# Refining an antibody against a WGR domain-containing protein

An arginine on a helix, with leucines and an aspartate close by, marks the site studied here on a WGR domain-containing protein from Eubacteriales. The binder is an antibody Fv with a heavy chain (HC) and a light chain (LC). All structures and binding effects below are computed predictions, not experimental findings.

Target sequence: MEKRILISKILLFRDKIERWRICINYISNADFVLGYGFDKDKKMWKVYENNERGLKYEEYFKSEEEALEKLYKKVKFCYRTIK

Starting design: VH: EVQLVESGGGLVQPGGSLRLSCAASGFTLSDYSMHWVRQAPGKGLEWVAYISRRGYRTDYADSVKGRFTISADTSKNTAYLQMNSLRAEDTAVYYCSRVDPKKKSLHVMDYWGQGTLVTVSS VL: DIQMTQSPSSLSASVGDRVTITCRASQAIYEYLAWYQQKPGKAPKLLIYAASKLQSGVPSRFSGSGSGTDFTLTISSLQPEDFATYYCQSVFNTYTFGQGTKVEIK

Modelled complex:
Amino acid sequence: MEKRILISKILLFRDKIERWRICINYISNADFVLGYGFDKDKKMWKVYENNERGLKYEEYFKSEEEALEKLYKKVKFCYRTIK
Amino acid sequence: EVQLVESGGGLVQPGGSLRLSCAASGFTLSDYSMHWVRQAPGKGLEWVAYISRRGYRTDYADSVKGRFTISADTSKNTAYLQMNSLRAEDTAVYYCSRVDPKKKSLHVMDYWGQGTLVTVSS
Amino acid sequence: DIQMTQSPSSLSASVGDRVTITCRASQAIYEYLAWYQQKPGKAPKLLIYAASKLQSGVPSRFSGSGSGTDFTLTISSLQPEDFATYYCQSVFNTYTFGQGTKVEIK
């Protein structure tokens, strides 16, 4: 899937996931973040989740596309679990 | 008719506090994400703070983090900006604005108030 | 952090002129850009969203183009009511405004 289109699909959830914020190509230390960005130390693309206590989940990918696909899955899961 | 009316601006000394109000009419404020945007005299627009609909999330510009708090009171249909530890560089007209509900993933501000002036001076 | 740079900072034009204002983002923001108009003593007014889509009630002489990092607001035939300051804004990860472009009467 083209990167631009995938980002667009992810951002359709921006205001649908309550306190969760989405960070595209940006590493944030804020609480309640679903995001991805390039980790300069590991030289890999990171997908991460911060909850109220900070970093809860991180996973690394060699390509940006793989990271974006993973973020999309996490955002959709977050949306499905919020009622 | 959608309206936003800011109030609570005035003259305050450095280190002081003010609470700005943004009274909404023509819509239910808690159903909308809201912003505060400021403009120093003769200068451009600067984003200050954001609150999501239902109040679940807030975000702040780095220049105001730890000093300013955005909030909303659904019973009064009013958003607030609590400003503490005020500095001279906080002198500005403060606008509240609403995110367009049809474009909410784009975070565009479709309605703005008239602004309220905050002057921070000795 | 995204920086938004507008060019020019000001311009002078006559009624009927084509006016072009540019906005550059320090990183890709795709179509997540808005344009606002502000007249002295008034709040900003939304003109363009998603880089190129015209807000309801805005005259068709206004148009936006661009994607990624380089964006343009065009006024095809400047009218007396169009003398104002124009701002671009990123709405991608943050809500950063450009510094503004003042359009003045020549």
């Amino acid at each position: 899937m083209e990167k631009r289109i995938l980002i667009s699909k992810i951002l359709l959830f921006r205001d649908k996931i309550e306190r969760w914020r989405i960070c595209i190509n940006y590493i944030s230390n804020a609480d309640f973040v679903l995001g991805y960005g390039f980790d300069k130390d590991k030289k890999m693309w990171k997908v991460y989740e911060n909850n109220e206590r900070g970093l809860k989940y991180e996973e690394y990918f060699k390509s940006e596309e793989e990271a974006l696909e993973k973020l999309y899955k996490k955002v959709k899961f977050c949306y499905r679990t919020i009622k | 008719e959608v309206q936003l009316v800011e109030s609570g601006g005035g003259l305050v000394q450095p280190g002081g506090s003010l609470r700005l109000s943004c009274a909404a009419s023509g819509f239910t404020l808690s159903d909308y994400s809201m912003h505060w945007v400021r403009q120093a005299p003769g200068k451009g627009l600067e984003w200050v703070a954001y609150i999501s609909r239902r109040g679940y999330r807030t975000d702040y510009a780095d220049s105001v983090k730890g000093r300013f708090t955005i909030s909303a009171d659904t019973s009064k249909n009013t958003a607030y900006l609590q400003m503490n530890s005020l500095r001279a560089e906080d002198t500005a007209v403060y606008y509240c604005s609403r995110v367009d509900p049809k474009k909410k993933s784009l975070h565009v501000m479709d309605y703005w108030g008239q602004g309220t002036l905050v002057t921070v001076s000795s | 952090d995204i920086q938004m740079t507008q060019s020019p900072s000001s311009l002078s034009a006559s009624v009927g002129d084509r006016v072009t204002i540019t906005c550059r983002a320090s990183q890709a923001i795709y179509e997540y850009l808005a344009w606002y108009q502000q007249k002295p003593g008034k709040a900003p007014k939304l003109l363009i969203y998603a880089a190129s889509k015209l807000q309801s009630g805005v005259p068709s002489r206004f148009s936006g183009s661009g994607s990624g990092t380089d964006f343009t607001l065009t006024i095809s035939s400047l009218q007396p009511e169009d003398f104002a300051t124009y701002y671009c804004q990123s709405v991608f990860n943050t809500y950063t405004f450009g510094q503004g472009t003042k359009v003045e009467i020549k």

Numbering runs sequentially along each chain, without an antibody numbering scheme. Binder residues carry HC or LC, and all others belong to the target. The arginine is R14, which receives hydrogen bonds from the backbones of CDR-H3 and CDR-L3. Each round alters the running best and is compared with it.

## Round 1: HC H107R and LC F92L

HC H107, in CDR-H3, packs against target R14 and D15 and hydrogen-bonds to D15. LC F92, in CDR-L3, touches I7, L11 and I24, while its backbone bonds to R14. With both substitutions engineered in, the target is predicted to find the antibody a tighter partner, and this variant becomes the running best.

LC L92 keeps the backbone bond and the I24 contact. HC R107 lies against R14 despite their like charges, and HC Y50 loses its bond to D15. These contacts do not explain the gain, and neither substitution can be credited alone.

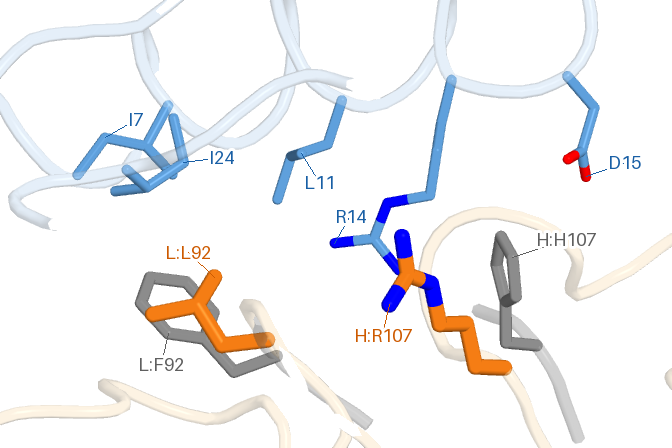
HC H107R and LC F92L, with old side chains gray, new ones orange, and target I7, L11, R14, D15 and I24 blue. Each close-up shows one of several predicted models, with close polar atoms joined by dashes; some don't hold up in repeat predictions, and the text doesn't count them.

## Round 2: LC N93L

LC N93, in CDR-L3, hydrogen-bonds to the backbone of target I24 and rests against Y26. The model says leucine greatly weakens the interface.

No reliable binding pose emerges. Leucine is close to asparagine in size but lacks its amide, so it probably leaves the target's strand edge without a polar partner.

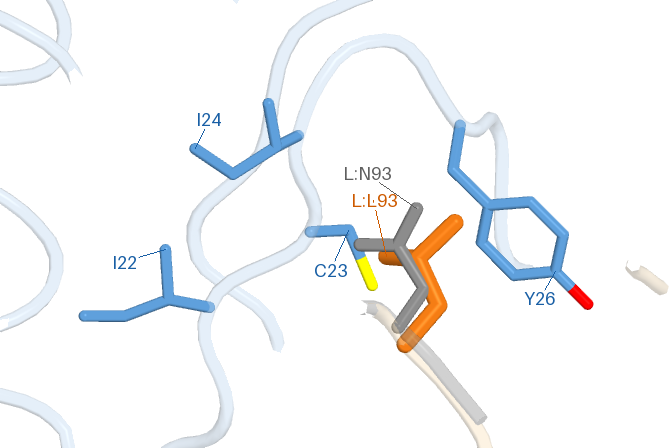
LC N93L beside target I22, C23, I24 and Y26.

## Round 3: LC Y30N

LC Y30, in CDR-L1, lies against I7 on the target helix. The asparagine variant's predicted affinity sinks far below the running best.

The model cannot place the antibody with confidence. A small polar side chain is presumably a poor substitute for a broad ring covering isoleucine.

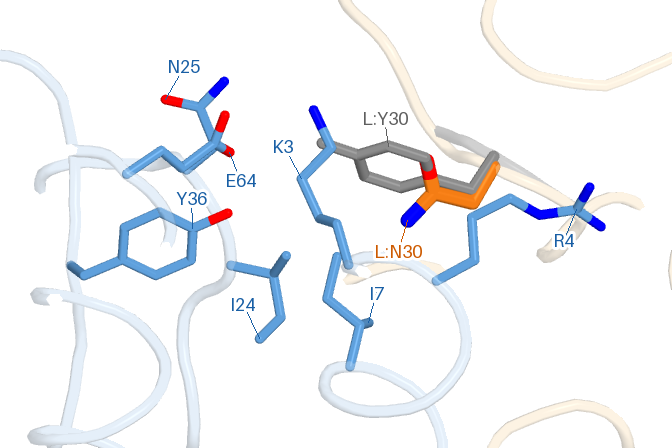
LC Y30N with target K3, R4, I7 and their neighbors.

## Round 4: HC S105I and LC L92K

HC S105, in CDR-H3, and LC L92 both bond to target R14 through their backbones, and LC L92 also touches I24. Due to this pair of substitutions, the modelled interaction is severely undermined.

The pose becomes uncertain. Lysine brings a positive charge between a hydrophobic residue and an arginine, while branched isoleucine may distort CDR-H3. Either could be responsible.

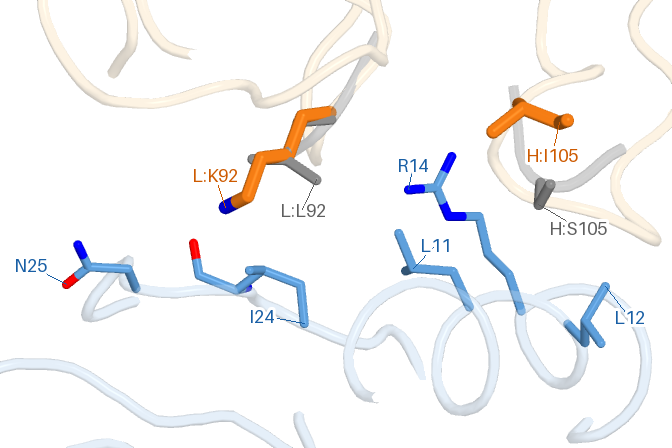
HC S105I and LC L92K near target L11, L12, R14 and I24.

## Round 5: HC R107D and LC Y32M

HC R107 sits against target R14, and LC Y32, in CDR-L1, covers I7 and L11. With aspartate and methionine in their places, the predicted complex seems more loosely bound.

HC D107 forms a salt bridge with R14, and HC R53 gains one with D15. However, LC M32 reaches only L11, and LC L92 loses its backbone bond to R14. Better charge pairing apparently fails to offset those losses, though the two substitutions cannot be judged separately.

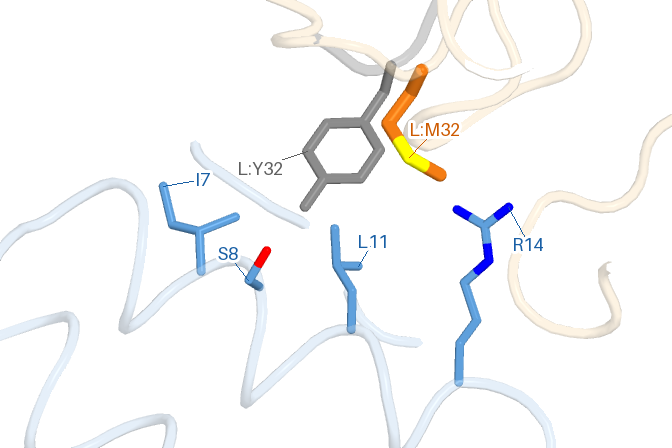
LC Y32M facing target I7, S8, L11 and R14.

## Round 6: LC E31D

LC E31, in CDR-L1, forms a salt bridge with target R4. Against the running best, aspartate likely loses on predicted binding, and by a wide margin.

The salt bridge survives and LC Y30 gains a hydrogen bond to E64, but the HC S105 backbone releases R14. The shorter side chain may pull the antibody out of position, although the contacts only partly account for so large a drop.

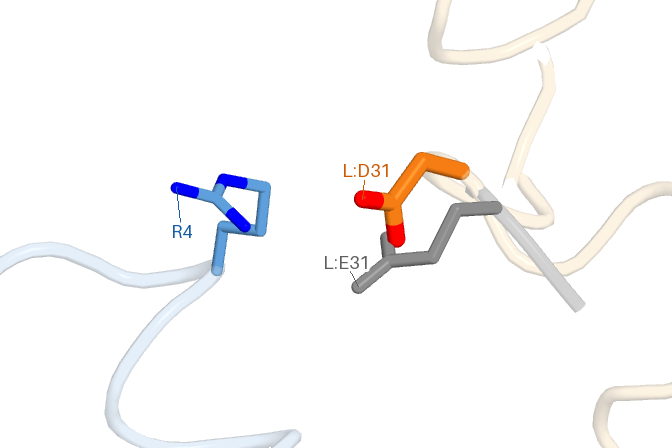
LC E31D opposite target R4.

## Round 7: LC N93T

Threonine offers a hydroxyl in place of the LC N93 amide, which bonds to the target's I24 backbone beside Y26. If it is engineered in, the target is expected to find the antibody a much looser partner.

LC T93 keeps both contacts and adds C23, while LC Y30 bonds to Y36 and E64. Yet HC R53 loses the D15 backbone and HC S105 loses R14. This suggests that geometry matters as well as polarity: a shorter, branched residue may reach the strand only by shifting the heavy chain.

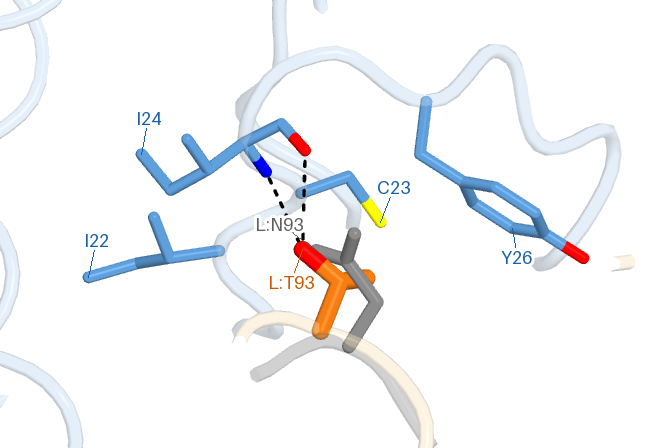
LC N93T alongside target I22, C23, I24 and Y26.

## Round 8: HC S105K

HC S105 contributes a backbone hydrogen bond to target R14. The model says lysine here weakens the interface.

HC K105 makes no lasting contact with the target. A long, positive side chain probably sits poorly near R14, showing how a side-chain change can cost a backbone bond.

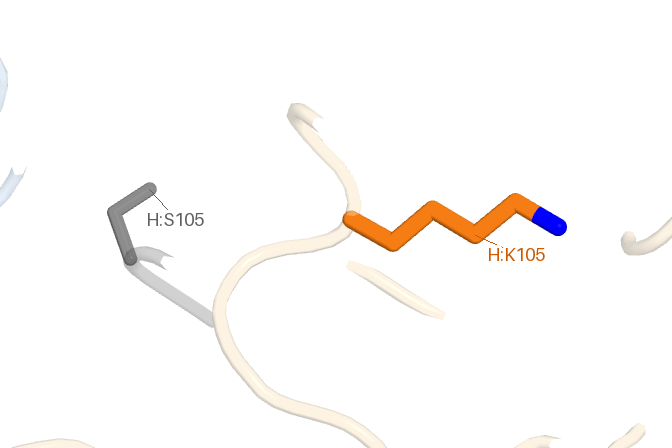
HC S105K, with no target residue near enough to draw.

## Round 9: LC E31Y and LC N93R

LC E31 pairs with target R4, while LC N93 meets the I24 backbone and Y26. The double variant's computed affinity falls well below the running best.

No dependable pose is found. Tyrosine removes a complementary charge, and arginine is probably too long to reproduce the asparagine's bond, but their separate effects are unknown.

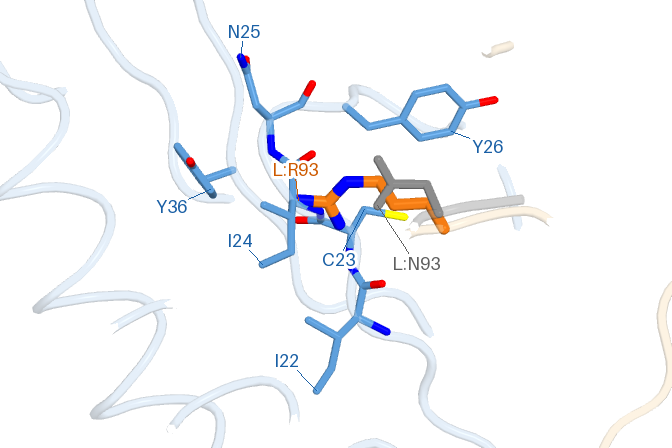
LC N93R near target I24, N25, Y26 and Y36.

## Round 10: HC L106P and LC V91Q

HC L106, in CDR-H3, has no consistent target contact, whereas the backbone of LC V91, in CDR-L3, bonds to R14. Due to these substitutions, the predicted interaction is undermined.

HC P106 touches R14, the HC K103 backbone bonds to it, and HC P101 meets D15. Meanwhile, LC Q91, LC L92 and HC S105 all lack the earlier backbone bonds to R14. The rearranged loops seem to hold the arginine less well.

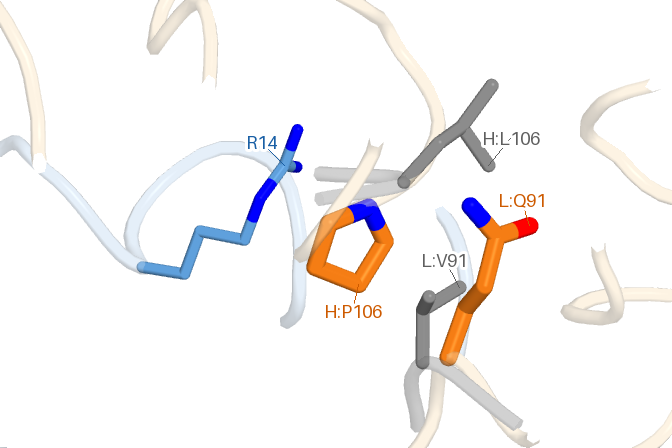
HC L106P and LC V91Q around target R14.

## Round 11: LC L92W

LC L92 fits against target I24 while its backbone engages R14. With tryptophan there, the modelled complex seems far more loosely bound.

The antibody has no well-defined placement. The starting phenylalanine fits at this position, but the larger double ring may crowd the space among I7, L11 and I24.

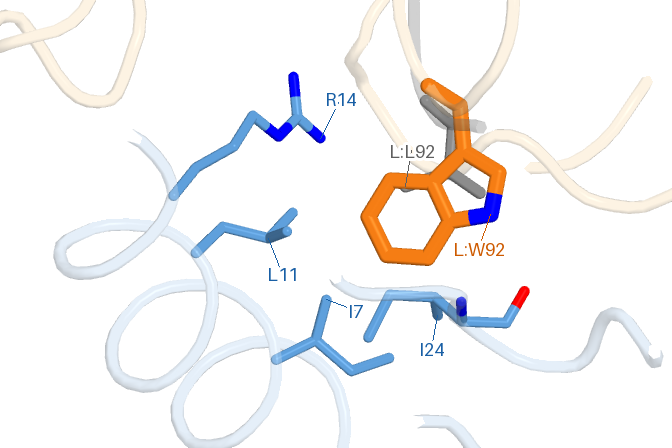
LC L92W among target I7, L11, R14 and I24.

## Round 12: HC R57K

HC R57, in CDR-H2, bonds to the backbone of target R19 and packs along R19 and R21, close to the latter's positive charge. Against the running best, lysine likely loses on computed binding.

HC K57 still touches R19 but leaves R21, bonding instead to the R14 and W20 backbones. HC P101 gains D15 and LC Y30 gains E64, while HC S105 loses R14. Arginine's flat guanidinium group may suit this surface better despite the like charges.

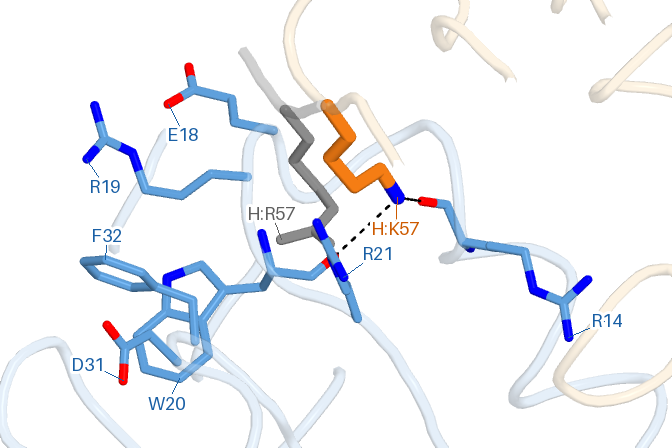
HC R57K with target R14, R19, W20 and R21.

## Round 13: HC L106F and LC Y30N

HC L106 makes no regular contact, and LC Y30 covers target I7. With both substitutions engineered in, the target is predicted to find the antibody a far looser partner.

The pose is again unresolved. LC Y30N does comparable damage alone, so HC L106F evidently fails to rescue it, and its own effect remains unknown.

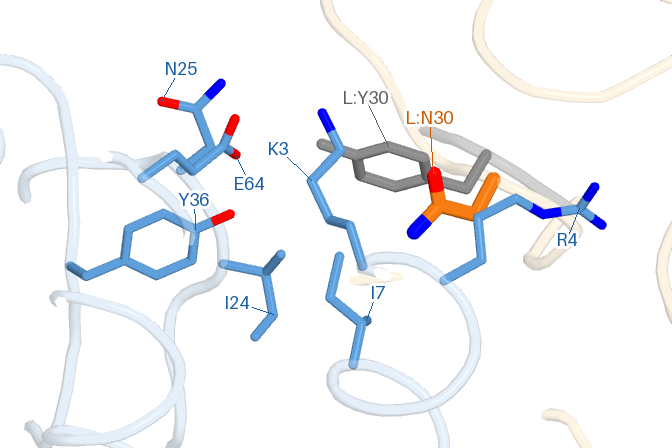
LC Y30N near target K3, R4, I7 and E64.

## Round 14: LC Y30H and LC N93G

LC Y30 leans on target I7, and LC N93 engages I24 and Y26. The model says this pair sharply weakens the interface.

No convincing pose results. Histidine offers a smaller, more polar ring, and glycine removes the hydrogen-bonding side chain altogether. Both could contribute.

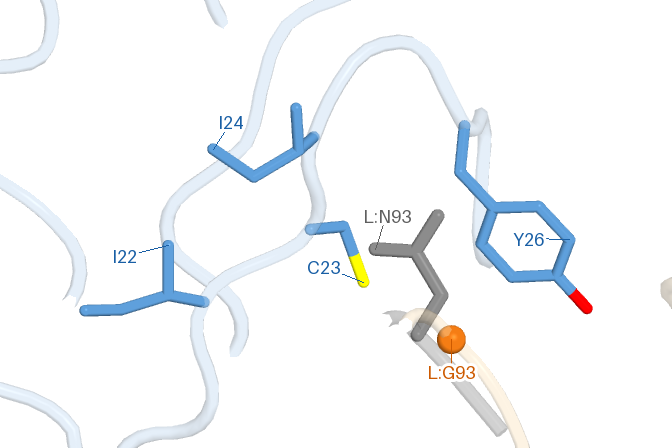
LC N93G beside target I22, C23, I24 and Y26.

## Round 15: HC S105R and LC E31S

The HC S105 backbone bonds to target R14, and LC E31 pairs with R4. This variant's predicted affinity drops far below the running best.

Neither new residue keeps a stable contact, and HC R53 loses the D15 backbone. HC R105 may suffer the same charge mismatch as lysine, while LC S31 cannot form a salt bridge. Their shares of the loss are unclear.

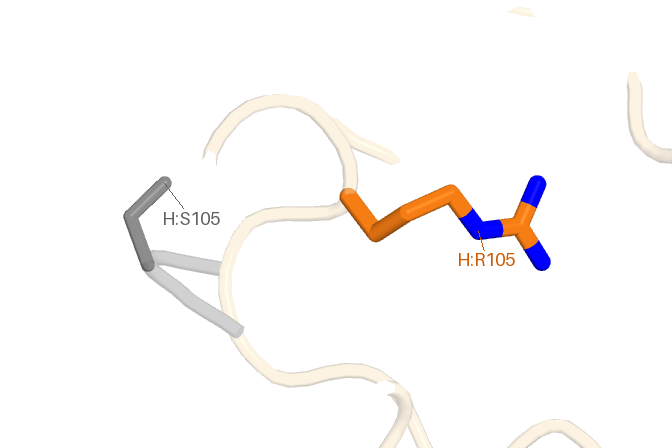
HC S105R, with no target residue within drawing range.

## Round 16: LC L92Y

LC L92 supplies packing against target I24 and a backbone bond to R14. Due to tyrosine at this position, the computed interaction is badly undermined.

The model settles on no trustworthy pose. Tyrosine differs from the starting phenylalanine only by a hydroxyl, which may find neither room nor a partner in this hydrophobic patch.

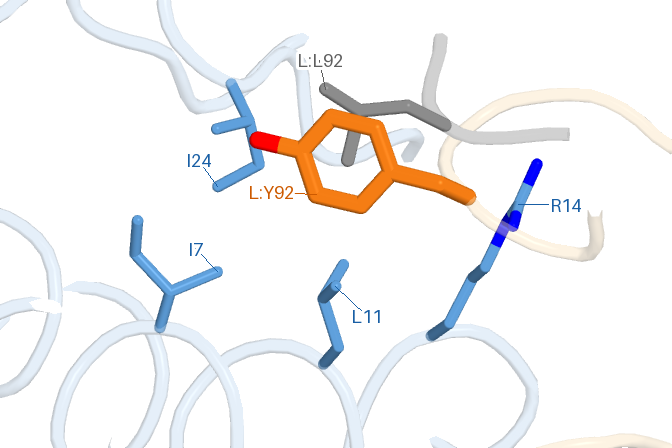
LC L92Y among target I7, L11, R14 and I24.

## Round 17: HC S105P

In the running best, HC S105 contacts the target through its backbone bond to R14. With proline there, the predicted complex seems more tightly bound, and the substitution is carried forward.

HC P105 keeps that bond and packs against L11 and L12, while HC R57 gains a bond to the D31 backbone. Proline retains a carbonyl to accept the bond from R14. Its compact, nonpolar ring probably suits the leucines and steadies the loop in a way the longer side chains cannot.

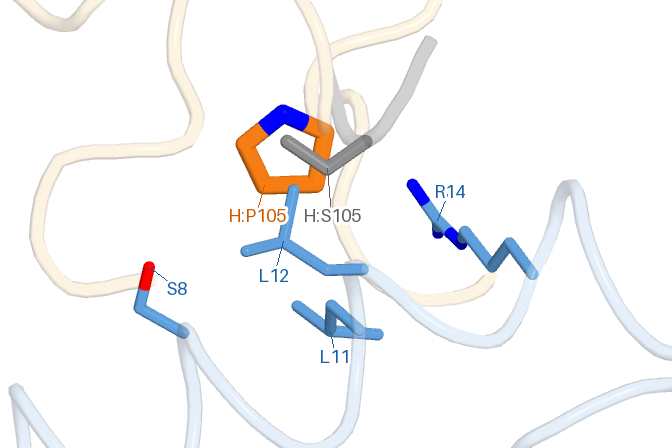
HC S105P facing target S8, L11, L12 and R14.

## The final design

The best design combines HC S105P, HC H107R and LC F92L. Its predicted binding is far better than that of the starting antibody, and its modelled interface is moderately confident.

Final design: VH: EVQLVESGGGLVQPGGSLRLSCAASGFTLSDYSMHWVRQAPGKGLEWVAYISRRGYRTDYADSVKGRFTISADTSKNTAYLQMNSLRAEDTAVYYCSRVDPKKKPLRVMDYWGQGTLVTVSS VL: DIQMTQSPSSLSASVGDRVTITCRASQAIYEYLAWYQQKPGKAPKLLIYAASKLQSGVPSRFSGSGSGTDFTLTISSLQPEDFATYYCQSVLNTYTFGQGTKVEIK

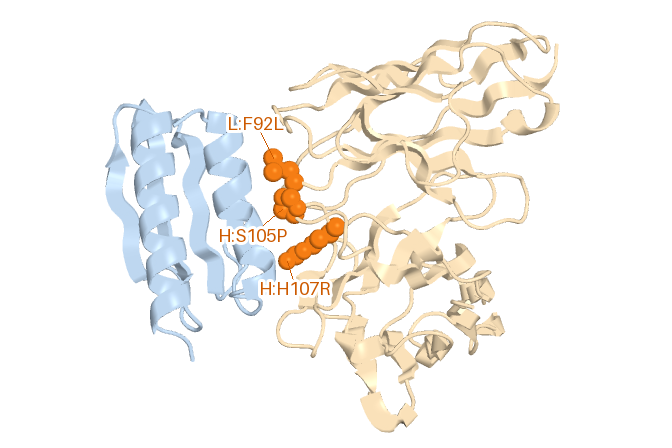
The final complex, with the target pale blue, the binder pale orange, and side chains that differ from the start as orange spheres.

## What this target wants from a binder

The predictions favor holding target R14 with the backbones of HC P105, LC V91 and LC L92. Weaker-predicted variants that keep a pose repeatedly lose part of this arrangement, even when they gain contacts elsewhere.

Around it, the predictions favor close-fitting hydrophobic surfaces: proline at HC 105 against L11 and L12, leucine at LC 92 against I24, and tyrosines at LC 30 and LC 32 over I7 and L11. The evidence for HC 107, LC 32 and the advantage of leucine over phenylalanine at LC 92 comes only from paired substitutions.

The preferred polar residues are asparagine at LC 93 for the I24 backbone and arginine at HC 57 along R19 and R21. In the final model, HC K104 and HC R107 pair with D15, and HC R53 pairs with E18. Glutamate is favored over aspartate at LC 31, although its salt bridge to R4 is absent from that model.

The predictions argue against long positive side chains at HC 105, tyrosine or tryptophan at LC 92, and a small polar residue at LC 30. Even conservative swaps at LC 31, LC 93 and HC 57 are disfavored, probably because this site requires the right reach and shape as well as the right chemistry.